The target is adenosylcobinamide kinase from Actinomycetota.

Target sequence: MALVVLTGGARSGKSGAAARLAAERGRHVVVAVAGVAAGDEEMAARIARHRRERPVDWATCEVIGRAPDEWLGSVQASDVLLLDCLGTLVTDLLWGAGSEPATEADADKTVRALIDALIAREGDTIIVTNEVGSGVVPVSRAGRLFRDVLGRANARLVSAADAAYLVVCGRCIDISVAPVDPVWPTER

Starting minibinder: SEEKRRLLAIMMTLFYQYLANGDEEALRELIDIGKEDLGVEMEENEDPEKYVFRAFATIRKQMNQ

In silico complex, binder last:
Amino acid sequence: MALVVLTGGARSGKSGAAARLAAERGRHVVVAVAGVAAGDEEMAARIARHRRERPVDWATCEVIGRAPDEWLGSVQASDVLLLDCLGTLVTDLLWGAGSEPATEADADKTVRALIDALIAREGDTIIVTNEVGSGVVPVSRAGRLFRDVLGRANARLVSAADAAYLVVCGRCIDISVAPVDPVWPTER
Amino acid sequence: SEEKRRLLAIMMTLFYQYLANGDEEALRELIDIGKEDLGVEMEENEDPEKYVFRAFATIRKQMNQ
Repeated sequence: MALVVLTGGARSGKSGAAARLAAERGRHVVVAVAGVAAGDEEMAARIARHRRERPVDWATCEVIGRAPDEWLGSVQASDVLLLDCLGTLVTDLLWGAGSEPATEADADKTVRALIDALIAREGDTIIVTNEVGSGVVPVSRAGRLFRDVLGRANARLVSAADAAYLVVCGRCIDISVAPVDPVWPTER
Repeated sequence: SEEKRRLLAIMMTLFYQYLANGDEEALRELIDIGKEDLGVEMEENEDPEKYVFRAFATIRKQMNQ
């Protein structure tokens, strides 16, 4: 079994790359959809393209508004789980019940429980997430909390992953082979 | 209900776009959904994010009926 993480910016091609990876595995795929069709034409077209790229026999699991242990329990160990995307799911976990986390530690605890469950899952897992920290600094508490919590979640996932990719312009850069620590160049 | 779950997913996607990208238009669309689809009135001088949390609480109640 393998855990693979794909991160990148909007329209980087990460969802398509994740879908192609899932298809290459040759097993039954369950797509955990964390963001159903929005009202704007661009979001609807993106969802339609994903449906065309997926085999007809793939299952979908809508996860917004559901407890993680509930929907994770419905996915078989023999299934390839494709979660798209972690960012929207984290937003639901932190704010979807209509209240905000009392502390950053509470928010971290909630998200860490999900991350640990994904890491511990017996079965092939592909997680599509967002690169955070390269945009405009959020002015709101919720925005700063989201960036910090998701950033830590991504780092935890990548540290545990068997492979991790940064997707840029439709290309996958394997960041799992990159060193955790920089080193001084060798002196002559 | 399935219709309410889909609406919640749309609302969550918009809030995510606002949080991740600073997309003020997404926040405005989310507030419009709260007003028009859920009947949640926005109070004078209310913080938009606090309004959104009230809208999330409202749709979650409706889903449990």

All structures and changes in binding described here are a computational model's predictions, not measurements.

## Trial 1: L19M

L19M is expected to reduce affinity. In binder helix 1, L19 rests against target W95, A142 and F146. Methionine keeps these contacts and adds G143, while binder R5 loses its hydrogen bond to the target's I64 backbone. Branched leucine may suit this hydrophobic patch better than a more flexible chain, and it stays.

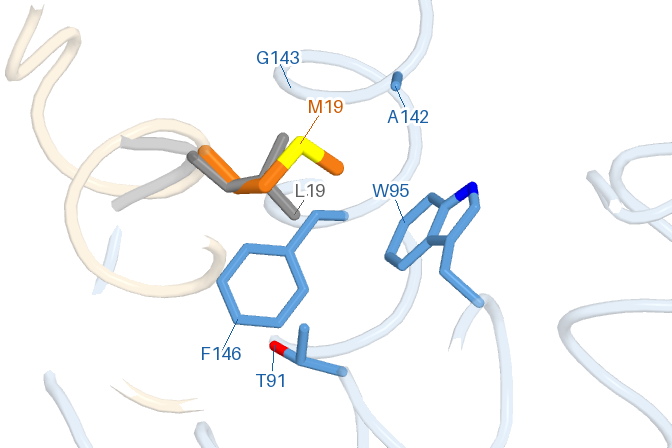
L19M beside target W95, A142, G143 and F146, with the old side chain gray, the new one orange and target residues blue. The close-ups each come from a single predicted structure, whose polar contacts are dashed; some don't hold up in repeat predictions, and the text doesn't count them.

## Trial 2: A9G and F56Y

Together, A9G and F56Y leave predicted affinity about the same. Glycine gives up alanine's packing against target V36 and I64. In binder helix 3, tyrosine trades phenylalanine's contact with target W95 for a hydrogen bond to D92. Gains and losses may cancel, and neither mutation is kept.

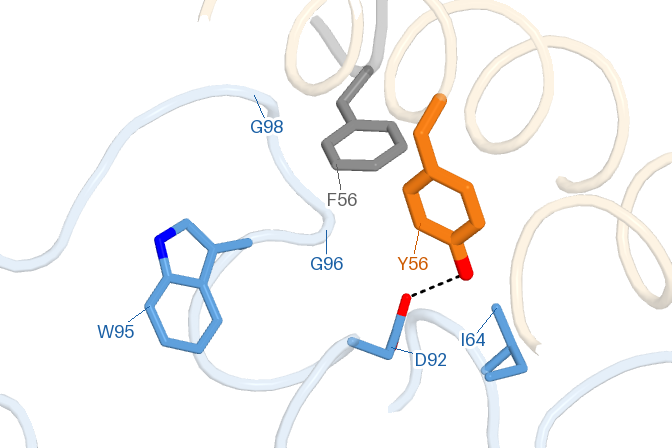
F56Y near target D92, W95 and G96.

## Trial 3: I59A

I59A is expected to enhance affinity and gives a new running best. Neither side chain at this helix 3 position makes lasting contact with the target. Elsewhere, binder M63 meets target G65, and binder F56 leaves target G96. The smaller residue might let the helix settle differently, but the contacts offer no clear explanation.

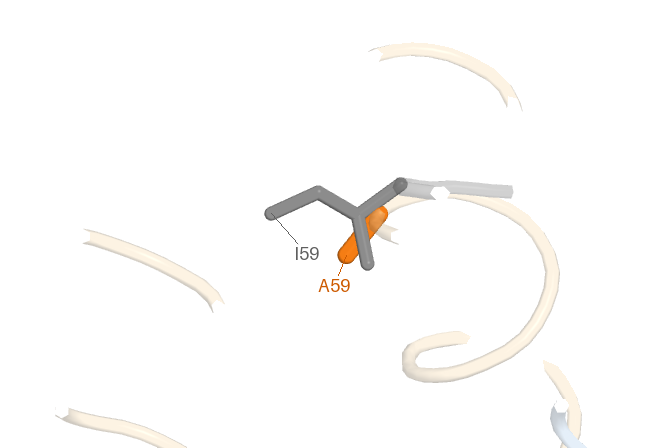
I59A, with no target residue close enough to draw.

## Trial 4: A57K

No real change in affinity is predicted for A57K. Alanine and lysine both only graze target loop residues A97 and G98, which offer no charged partner. The running best keeps alanine.

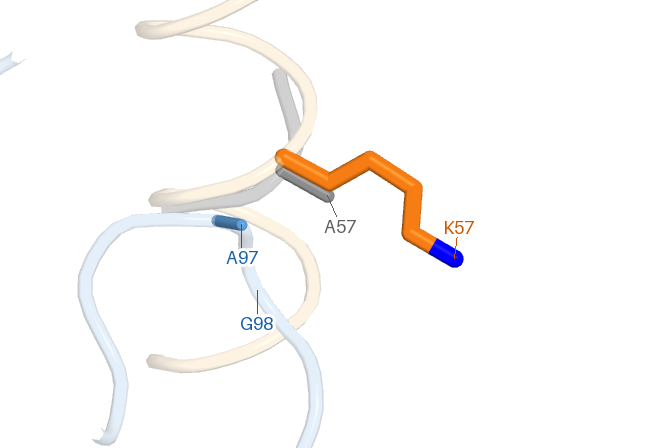
A57K beside target A97 and G98.

## Trial 5: I10E and Y16H

The pair I10E and Y16H should enhance affinity, according to the model, and both are carried forward. Glutamate touches target V36, as isoleucine did. Histidine retains tyrosine's contacts with target G87, T88, T91 and F146 and its hydrogen bond to N130, and adds a hydrogen bond to T88. A compact polar ring plausibly suits this partly polar site, though either mutation could be responsible.

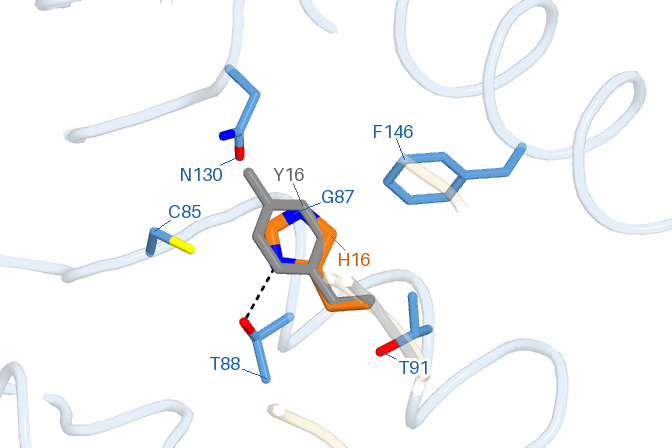
Y16H among target G87, T88, T91, N130 and F146.

## Trial 6: E2K

With E2K, expected affinity holds steady. Binder E2, at the start of helix 1, lies near the like-charged target E62. Lysine removes that pairing but hardly reaches E62, suggesting that charge matters little at this edge. It is not adopted.

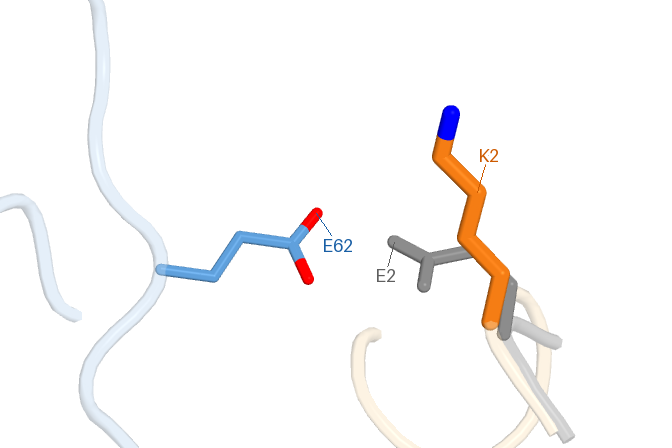
E2K near target E62.

## Trial 7: F15Y and L19Y

Combining F15Y and L19Y is expected to reduce affinity sharply. Binder Y15 keeps target W95 and adds T91, but Y19 loses leucine's contacts with W95 and F146, touching only A142 and G143. Binder H16 also loses its hydrogen bond to target T88. A poor fit at position 19 would agree with trial 1, although the mutations are not separated here. Both are dropped.

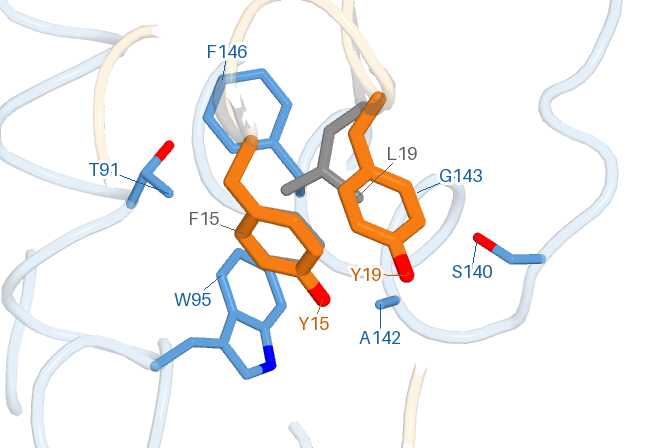
F15Y and L19Y near target T91, W95, A142, G143 and F146.

## Trial 8: F15W

F15W makes little difference to predicted affinity. The larger ring keeps phenylalanine's contact with target W95 and extends to T91 and A142. There appears to be room for it but no reward for the extra bulk, so F15 stays.

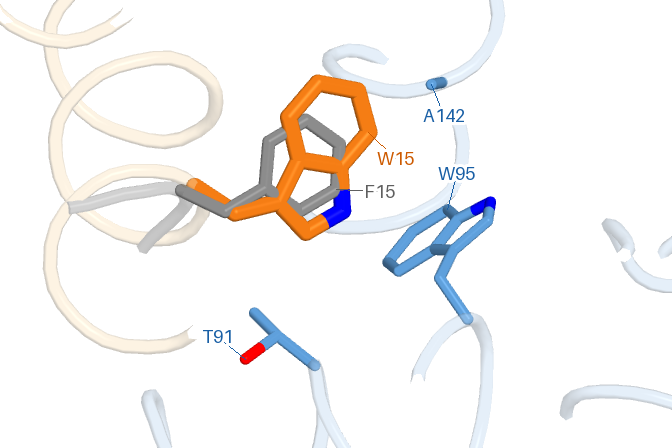
F15W against target T91, W95 and A142.

## Trial 9: H16F and K61E

A large reduction in affinity is expected from H16F with K61E. Phenylalanine cannot form histidine's hydrogen bonds to target T88 and N130. The binder shifts, and the ring lies against target W95, A142, G143 and F146 instead. Position 61 has no stable target contact before or after. Losing the polar group that tyrosine and histidine share is a plausible cause, but K61E may contribute. Neither is retained.

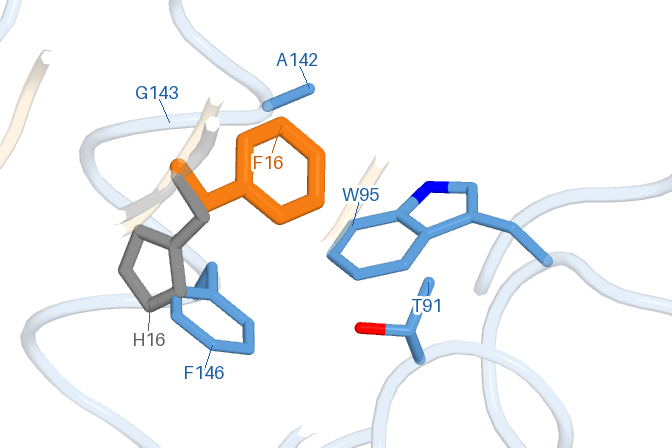
H16F near target W95, A142, G143 and F146, with the old binder laid onto the new pose.

## Trial 10: F15W and R60Y

F15W paired with R60Y is expected to reduce affinity greatly. Tryptophan makes the same contacts as in trial 8, where it was neutral, which points to R60Y. In binder helix 3, R60 touches target G65 and forms a salt bridge with D92. Tyrosine lies against target G96 and A97 but cannot replace that charge pairing. The running best is unchanged.

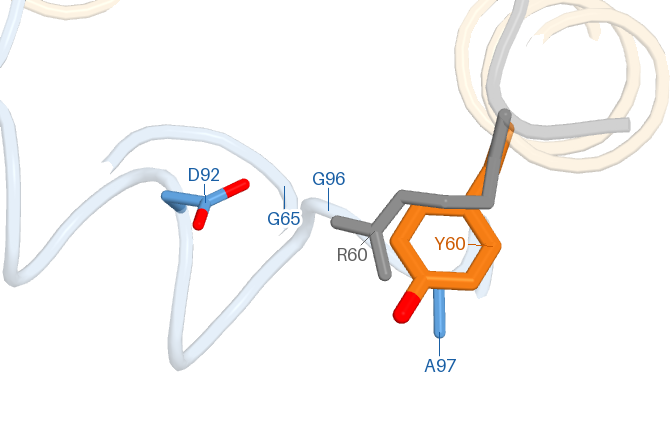
R60Y near target G65, D92, G96 and A97.

## Trial 11: R5M

Predicted affinity is essentially unmoved by R5M. Binder R5 hydrogen-bonds to the target's I64 backbone but sits against the like-charged R66. Methionine touches target E62 and R66 with neither the bond nor the repulsion, perhaps an even trade. R5 remains.

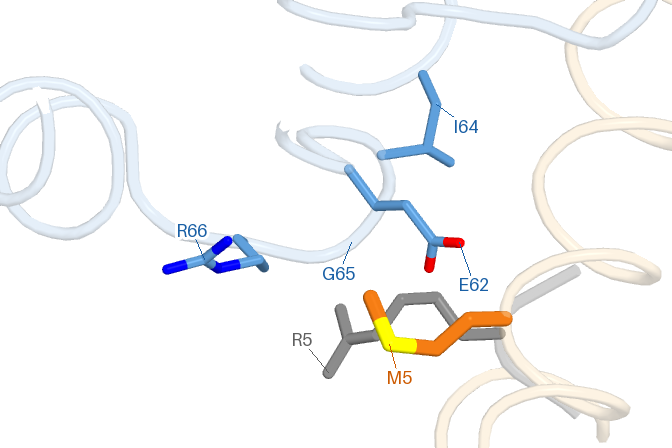
R5M beside target E62, I64 and R66.

## Trial 12: M12I and F53Y

Enhanced affinity is expected from M12I and F53Y, and both join the running best. Isoleucine keeps methionine's contacts with target I64 and D92 and exchanges G96 for T91. Tyrosine meets target W95, G98 and E100, just as phenylalanine did. A branched side chain may fit position 12 more snugly, but neither mutation is tested alone. The gain comes even though binder H16 loses its hydrogen bonds to target T88 and N130, so those particular bonds seem dispensable.

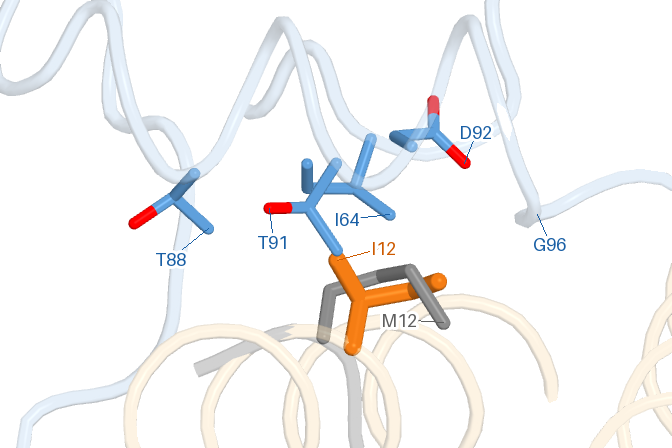
M12I among target I64, T91, D92 and G96.

## Trial 13: R60E

R60E is expected to reduce affinity severely and is discarded. Arginine's salt bridge with target D92 and hydrogen bond to the G96 backbone both disappear, leaving only contact with A97. Glutamate also brings a negative charge toward D92. Together with trial 10, this suggests that the site needs a positive partner.

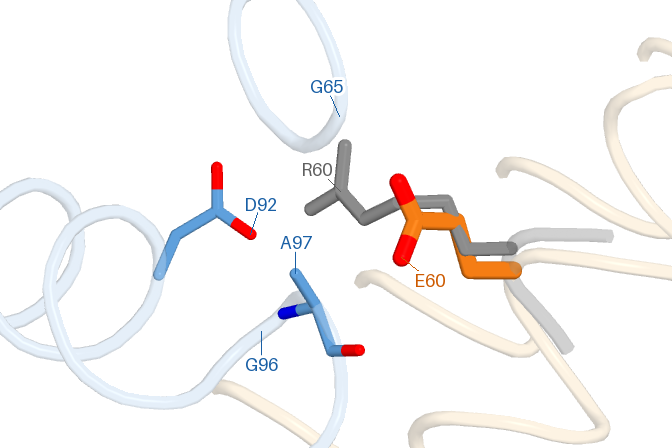
R60E near target D92, G96 and A97.

## Trial 14: A57K

On the current running best, A57K again has no appreciable effect on expected affinity. Lysine now rests against target G98, which alanine only brushed, and binder A20 reaches target F146. These contacts seem to add little, and A57 stays.

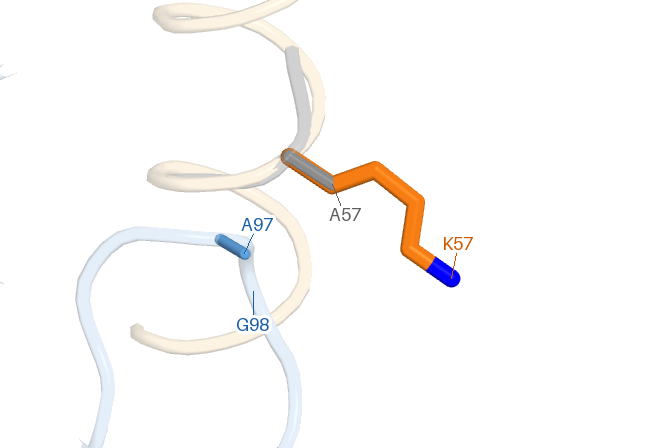
A57K alongside target A97 and G98.

## Trial 15: L8H and A57K

L8H with A57K leaves the affinity prediction roughly level. Histidine exchanges leucine's hydrophobic contact with target I64 for a hydrogen bond to the G96 backbone, while lysine only skims A97 and G98. Binder H16 regains its bonds to target T88 and N130, but binder R6 loses a salt bridge with target E62. These changes may offset one another, and neither mutation is kept.

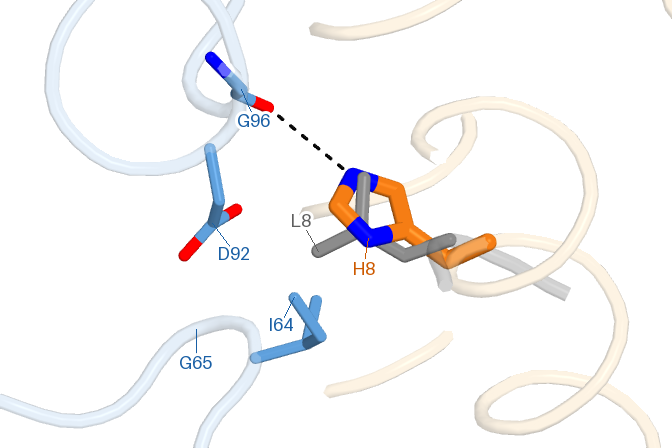
L8H near target I64, D92 and G96.

## What the target wants

The best design overall comes from trial 12 and carries I10E, M12I, Y16H, F53Y and I59A. Its interface is confidently modelled, and its predicted affinity is far better than the starting design's.

Final sequence: SEEKRRLLAEMITLFHQYLANGDEEALRELIDIGKEDLGVEMEENEDPEKYVYRAFATARKQMNQ

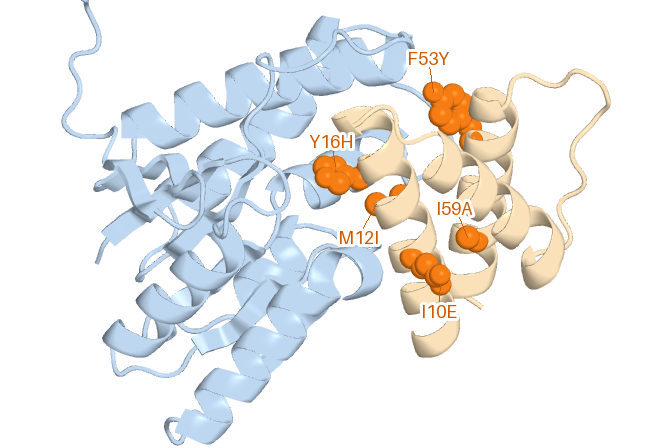
The final complex, with the target pale blue, the binder pale orange and side chains that differ from the start as orange spheres.

The predictions favor a binder that surrounds target W95 with hydrophobic side chains: leucine at 19, which also covers target A142 and F146, and aromatic rings at 15, 53 and 56. They favor arginine at binder position 60 to pair with target D92 and the G96 backbone. Position 16 appears to want a ring with a polar group near target T88 and T91; in the final design, H16 hydrogen-bonds to T91. Isoleucine at 12, against target I64 and T91, is favored alongside Y53, as is E10 alongside H16. Alanine is preferred to isoleucine at 59, away from the interface.

The predictions argue against glutamate or tyrosine at 60 and methionine at 19. Tyrosine at 19 and phenylalanine at 16 are also suspect, though each was tried only in a pair. The substitutions tried at binder positions 2, 5, 8 and 57 bring no predicted gain.